User: The target is a helicase associated domain protein from Streptomyces: QAPPQPAGRAARQKRQLDHGLAAVEAFRAREGHLDIRQRDTVTLDGEEFKVGQWLNNLRKRWDTLPEDHLQAVTAAGLTPLAQPAHPTSP

The starting nanobody, numbered sequentially, is: DVQLQESGGGSVQAGGSLTLSCTASGLTGDILYMGWYRQAPGKERELIATILSGGQTVYKDSVQGRFIITRDNTGDNTKSTVTLQMNRLKPEDTAVYYCNTVLISTAEETWGQGTRVTVSS

Computed backbone of the complex, before any changes:
Amino acid sequence: QAPPQPAGRAARQKRQLDHGLAAVEAFRAREGHLDIRQRDTVTLDGEEFKVGQWLNNLRKRWDTLPEDHLQAVTAAGLTPLAQPAHPTSP
Amino acid sequence: DVQLQESGGGSVQAGGSLTLSCTASGLTGDILYMGWYRQAPGKERELIATILSGGQTVYKDSVQGRFIITRDNTGDNTKSTVTLQMNRLKPEDTAVYYCNTVLISTAEETWGQGTRVTVSS
């Protein structure tokens, strides 16, 4: 059993995050924006990727993301909720 | 401060190839992505190719299979260089090409000054 278990798990989780972020970038390349709805999909590496479901699941665990994951998703332009601007702004 | 230096633009006949290069310097941490946008006259700037921190590449459909992005971080973690190999160029690839990167820690975008590519029919 060659790989160290904690480093191997952390690396796998980071690769999974990076794969989802690549799907977000694929959506941006196709659509020109990041208004991703739950049912949206993209083609990534010739395969369908359910980017809308991925983002929904990411948002469900947002408050528990490790610091490095939180920084990466924030830098990608993702937010914990699709919040409108405050309605009291004139 | 992160700075981007682009090179490699120019004029080429349809069917030809060009290689663009972009070096980011002054990196103070990991980048999220580094890649290329382009803007043709009268059009909006569009993302065409990018490489993410984990190495995965993303291409716009219109360039998939013709353009190849690669990244070289060899030797110096304050610099990163990406290369865009553009093959089988078409007149519709004529545009100003801009390198772009985002630092993960600050979310700051940095843009190059642009390099012009002209493809004659």
């Amino acid at each position: 059993q060659a790989p160290p278990q904690p480093a191997g798990r952390a690396a796998r989780q980071k690769r999974q995050l990076d794969h989802g972020l690549a799907a977000v970038e694929a959506f941006r390349a196709r659509e020109g924006h990041l208004d991703i709805r739950q049912r949206d999909t993209v083609t990534l590496d010739g395969e369908e990727f359910k980017v809308g479901q991925w983002l929904n699941n990411l948002r469900k665990r947002w408050d528990t993301l490790p610091e490095d994951h939180l920084q990466a998703v924030t830098a990608a332009g993702l937010t914990p909720l699709a919040q409108p601007a405050h309605p009291t702004s004139p | 401060d992160v700075q981007l230096q682009e090179s490699g633009g120019g004029s080429v006949q349809a069917g030809g190839s060009l290689t663009l290069s972009c070096t980011a310097s002054g990196l103070t941490g990991d980048i999220l992505y580094m890649g290329w946008y382009r803007q043709a006259p009268g059009k909006e700037r569009e993302l065409i190719a990018t490489i993410l921190s984990g190495g995965q590449t993303v291409y716009k459909d219109s360039v998939q299979g013709r353009f190849i992005i690669t990244r070289d971080n060899t030797g110096d973690n304050t610099k990163s260089t990406v290369t865009l190999q553009m093959n089988r160029l078409k007149p519709e690839d004529t545009a100003v090409y801009y390198c772009n990167t985002v630092l993960i820690s600050t979310a700051e975008e940095t843009w190059g000054q642009g390099t012009r590519v002209t493809v004659s029919s």

Expert: Every structure and outcome here is a computed prediction, not a laboratory measurement.

User: Does S105N make a better or a worse binder?

Expert: Neither; predicted binding stays comparable. Serine and asparagine at this CDR3 position both only graze target Q71, so the starting design remains the current lead.

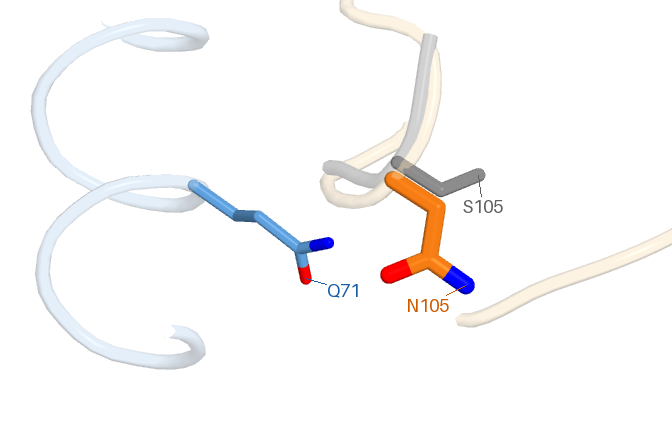
S105N beside target Q71, with the old side chain gray, the new one orange and target residues blue. Each close-up shows one of several predicted models, with close polar atoms joined by dashes; the description keeps to bonds found in a majority of the models.

User: Does L52F improve affinity?

Expert: No, predicted affinity drops, and the edit is discarded. In CDR2, phenylalanine meets target L21, A22 and E25, as leucine does. Binder Y37 gains a hydrogen bond to target E25, but binder K60 loses its bond to the target's A29 backbone and binder V102 leaves target A75. The ring may shift the fit.

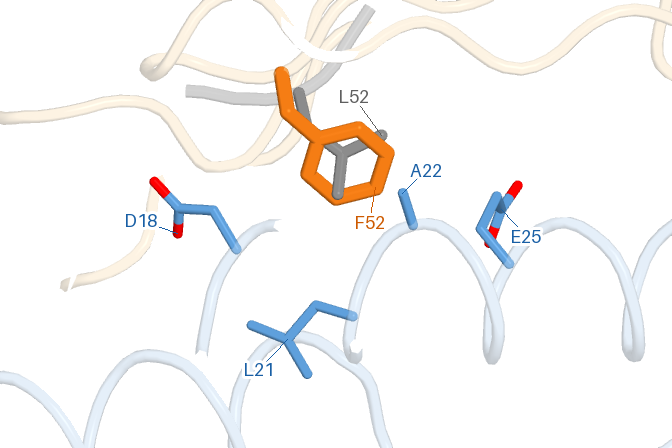
L52F with target D18, L21, A22 and E25.

User: What affinity change is expected for Y33R/Q56Y?

Expert: An increase, making this the current lead. In CDR1, tyrosine merely rests against target E25, whereas arginine adds a salt bridge, despite the like charge of target R28 nearby. In CDR2, Y56 trades glutamine's hydrogen bonds to target H19 and D45 for packing against D18 and H19, keeping A22. The charge pairing plausibly helps, but the edits cannot be credited separately.

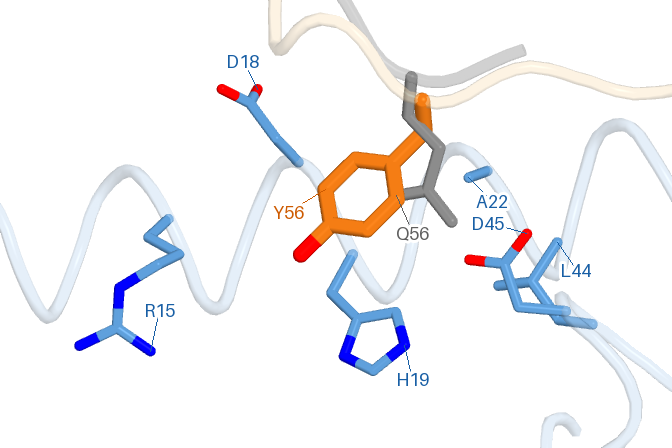
Q56Y with target R15, D18, H19, A22, L44 and D45.

User: Is the binder better or worse with L52Y/Y56W?

Expert: Far worse, by prediction, so neither edit stays. Y52 adds target L21 to leucine's contacts with A22 and E25, while W56 covers target D18, H19 and A22 as tyrosine does. These contacts do not explain the drop.

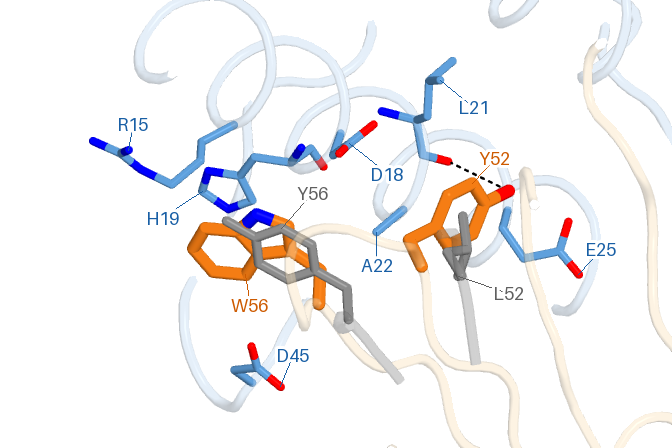
L52Y/Y56W with target R15, D18, H19, L21, A22, E25 and D45.

User: Does R33K/Y56N raise affinity?

Expert: Yes, modelled affinity improves, and this becomes the current lead. Lysine preserves the salt bridge to target E25. N56 gives up tyrosine's packing against target D18 and H19, but hydrogen-bonds to the D18 backbone and still touches A22. Binder L32, L47 and V58 also gain contacts. The smaller side chains may seat better, though either edit could be responsible.

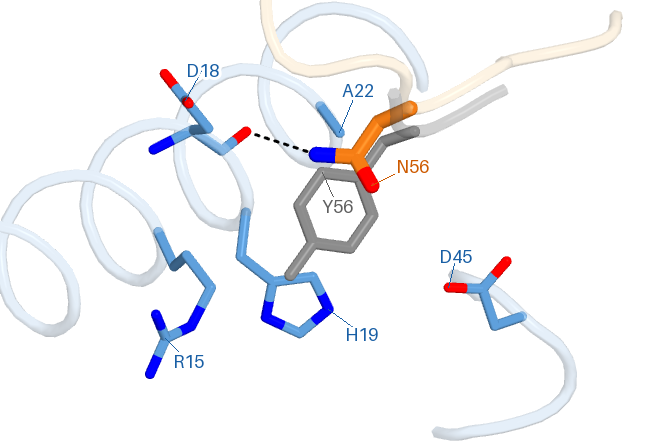
Y56N with target R15, D18, H19, A22 and D45.

User: What change is predicted for K33R/I104A?

Expert: A decrease in affinity, so the current lead stands. Arginine retains the bridge to target E25, but in CDR3, alanine only skims target Q71, which isoleucine lies against. Binder L47, T50 and K60 lose contacts too. Reduced packing is a possible cause.

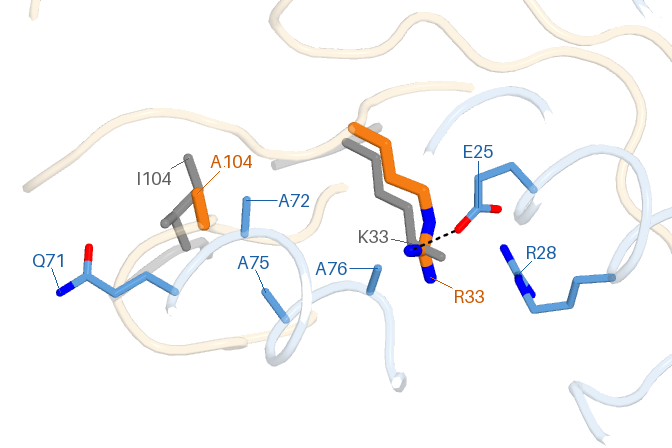
K33R/I104A with target E25, R28, Q71, A72, A75 and A76.

User: Does L32E/I104Y give a better or a worse binder?

Expert: A much worse one is predicted, and it is set aside. Leucine in CDR1 covers target A72, A75 and A76, while glutamate keeps only A75. Y104 retains target Q71, adds A72 and hydrogen-bonds to the D68 backbone. A charge on the nonpolar alanine patch may cost more than tyrosine offers, though neither edit is isolated.

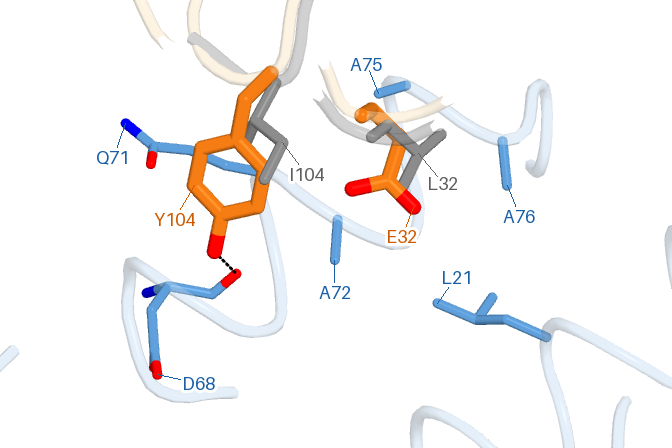
L32E/I104Y with target L21, D68, Q71, A72, A75 and A76.

User: Is affinity improved by V58M/S105H?

Expert: No, computed affinity falls sharply, and both edits are dropped. Valine in CDR2 sits against target A22, E25 and A26; methionine keeps only A26 and reaches L44. H105 loses serine's faint touch on target Q71. New hydrogen bonds from binder G54 and N56 to target D18 apparently cannot offset the lost packing around E25.

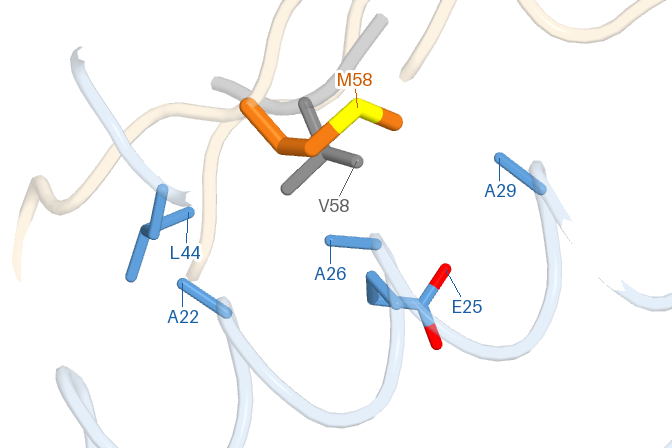
V58M with target A22, E25, A26, A29 and L44.

User: What is the expected affinity change with V58I/Y59R?

Expert: A decrease, leaving the current lead unchanged. Isoleucine keeps valine's partners, while R59 loses tyrosine's light contact with target A29. Binder L47, T50 and L52 each shed a contact, suggesting that the surrounding surface fits less well.

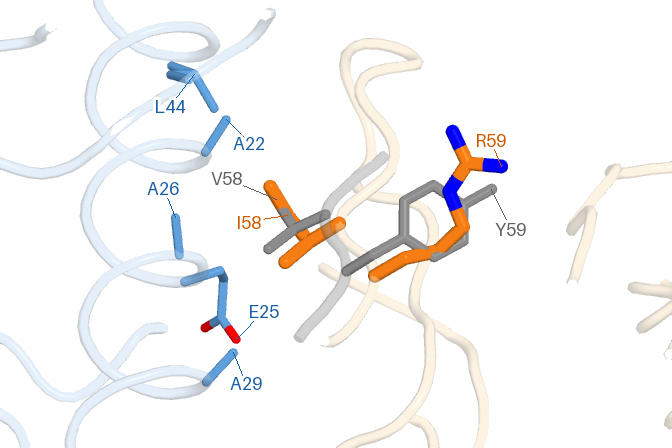
V58I/Y59R with target A22, E25, A26, A29 and L44.

User: Would K33R/V102I bind better or worse?

Expert: Far worse, the prediction says, so it is rejected. The salt bridge to target E25 survives, but I102 in CDR3 only brushes target A75, where valine makes firm contact. Binder L32, L47 and T50 also lose contacts. Either larger residue might disturb the seating.

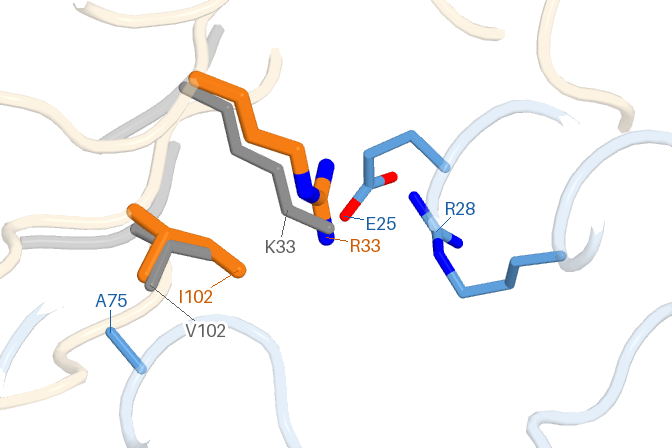
K33R/V102I with target E25, R28 and A75.

User: Does V102N alone improve affinity?

Expert: No, predicted affinity drops steeply, and valine stays. Asparagine scarcely reaches target A75, and binder L32 loses target A72. A polar amide is probably a poor substitute for valine against alanine's methyl group.

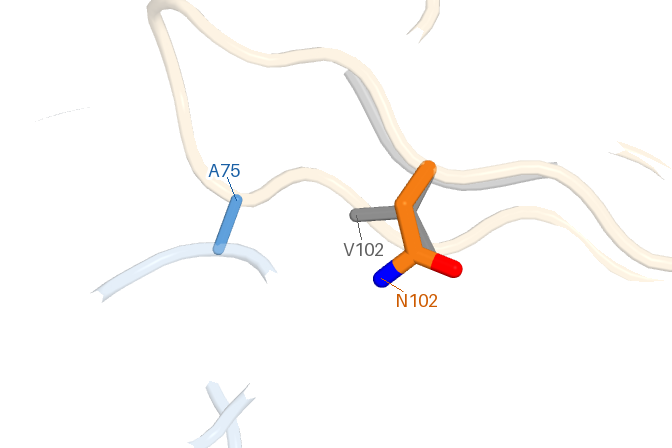
V102N with target A75.

User: How is affinity expected to change with V102Y/A107R?

Expert: It decreases, so the current lead holds. Y102 keeps contact with target A75 and adds a hydrogen bond to its backbone, while in the same loop R107 trades alanine's contact with A75 for target T74. Binder L32, L47 and T50 lose contacts, perhaps because the added bulk shifts the binder.

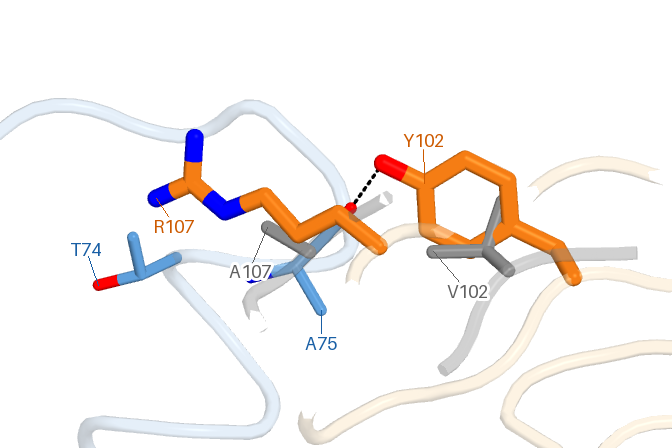
V102Y/A107R with target T74 and A75.

User: On the current lead, does L52F make a better or a worse binder?

Expert: Neither; modelled binding is comparable, so leucine stays. Both residues meet target L21, A22 and E25. Binder L47 and T50 gain contacts with E25, while binder L32 and N56 lose others. The same edit is unfavorable in the starting design, so its cost seems to depend on the surrounding residues.

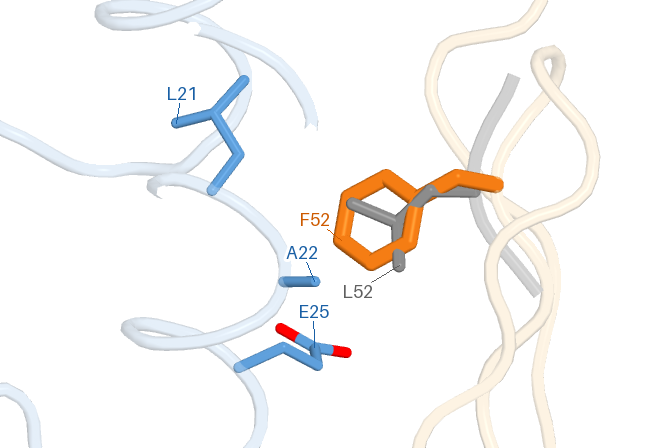
L52F with target L21, A22 and E25.

User: Does V102I/S105W increase affinity?

Expert: No, predicted affinity is much lower, and neither edit is kept. I102 holds valine's contact with target A75, and W105 lies against target D68 and Q71, going beyond serine's light touch. The contacts do not account for the loss.

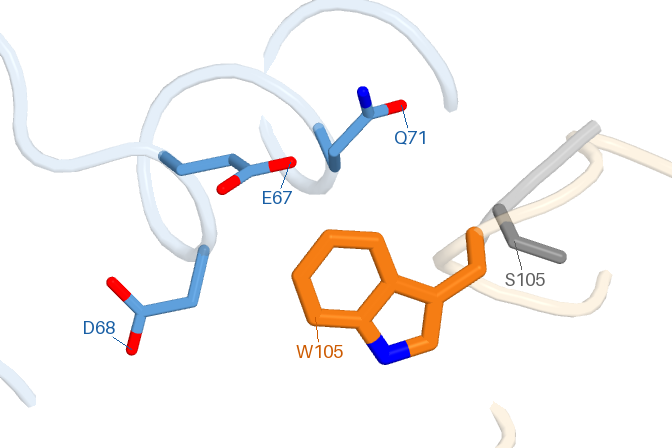
S105W with target E67, D68 and Q71.

User: What is the expected affinity change for L32Y?

Expert: An increase, and this becomes the current lead. Tyrosine keeps leucine's contacts with target A75 and A76, gives up A72, and reaches target E25 with both packing and a hydrogen bond. Binder I104 picks up A72. The ring probably suits the alanine patch while its hydroxyl serves the nearby carboxylate.

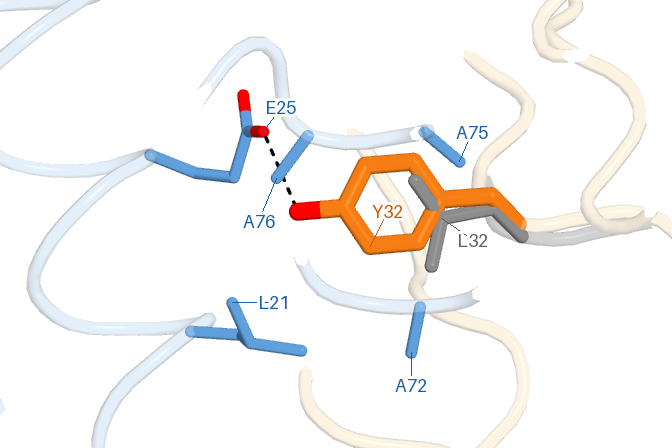
L32Y with target L21, E25, A72, A75 and A76.

User: Is K33R/L103I better or worse?

Expert: Predicted binding is worse, so the current lead stays. Arginine bridges to target E25 but lacks lysine's packing against it. In CDR3, leucine and isoleucine at 103 both just skim target A75. That points tentatively to position 33, although K33R never appears alone.

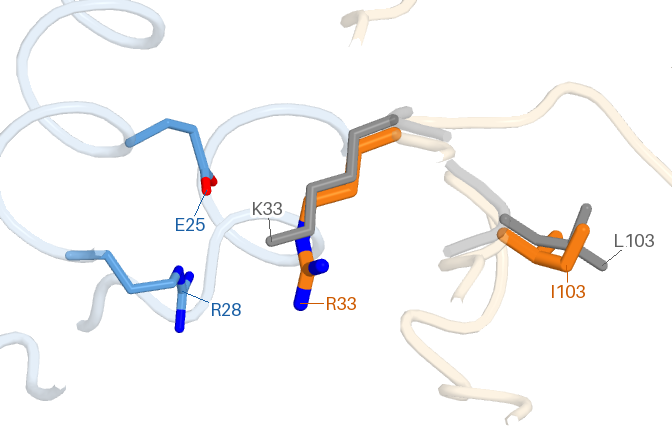
K33R/L103I with target E25 and R28.

User: Does V58G improve affinity?

Expert: No, computed affinity drops heavily, and valine is retained. Glycine has no side chain to replace valine's contacts with target A22, E25 and A26. It probably leaves a gap and may also loosen the backbone.

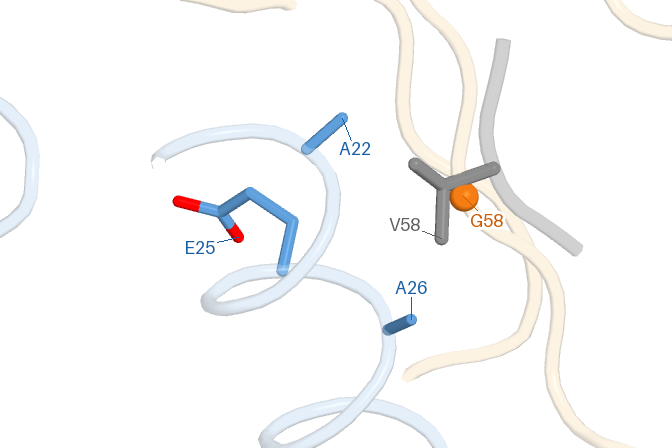
V58G with target A22, E25 and A26.

User: Which design is best overall?

Expert: The round 15 design, carrying L32Y/Y33K/Q56N. It is predicted to bind far better than the start, with a confidently modelled interface.

Its sequence is: DVQLQESGGGSVQAGGSLTLSCTASGLTGDIYKMGWYRQAPGKERELIATILSGGNTVYKDSVQGRFIITRDNTGDNTKSTVTLQMNRLKPEDTAVYYCNTVLISTAEETWGQGTRVTVSS

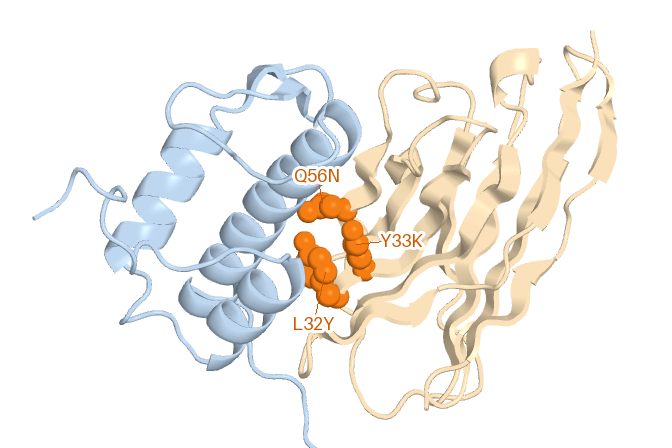
The final complex, with the target pale blue, the binder pale orange and side chains that differ from the start as orange spheres.

User: What does this target want from a binder?

Expert: The predictions favor close nonpolar packing on its alanine-rich helices, with polar partners for target E25. Binder Y32 hydrogen-bonds to E25 while covering target A75 and A76, and binder K33 supplies a salt bridge. Lysine is tentatively preferred over arginine there.

Compact hydrophobic side chains carry much of the rest: binder V58 on target A22, E25 and A26, and binder V102 on target A75. Binder L52 meets target L21 and E25, binder I104 meets target Q71 and A72, and framework L47 meets target R28 and A29. Polar N56 and K60 on the binder bond to the target backbone at D18 and A29, respectively.

The clearest things to avoid are glycine at binder position 58 and asparagine at 102. Larger residues at those positions, or glutamate at 32, also fare poorly in the predictions, though only alongside other edits. Aromatics at 52 bring no predicted gain, and extra contacts alone do not ensure a better design.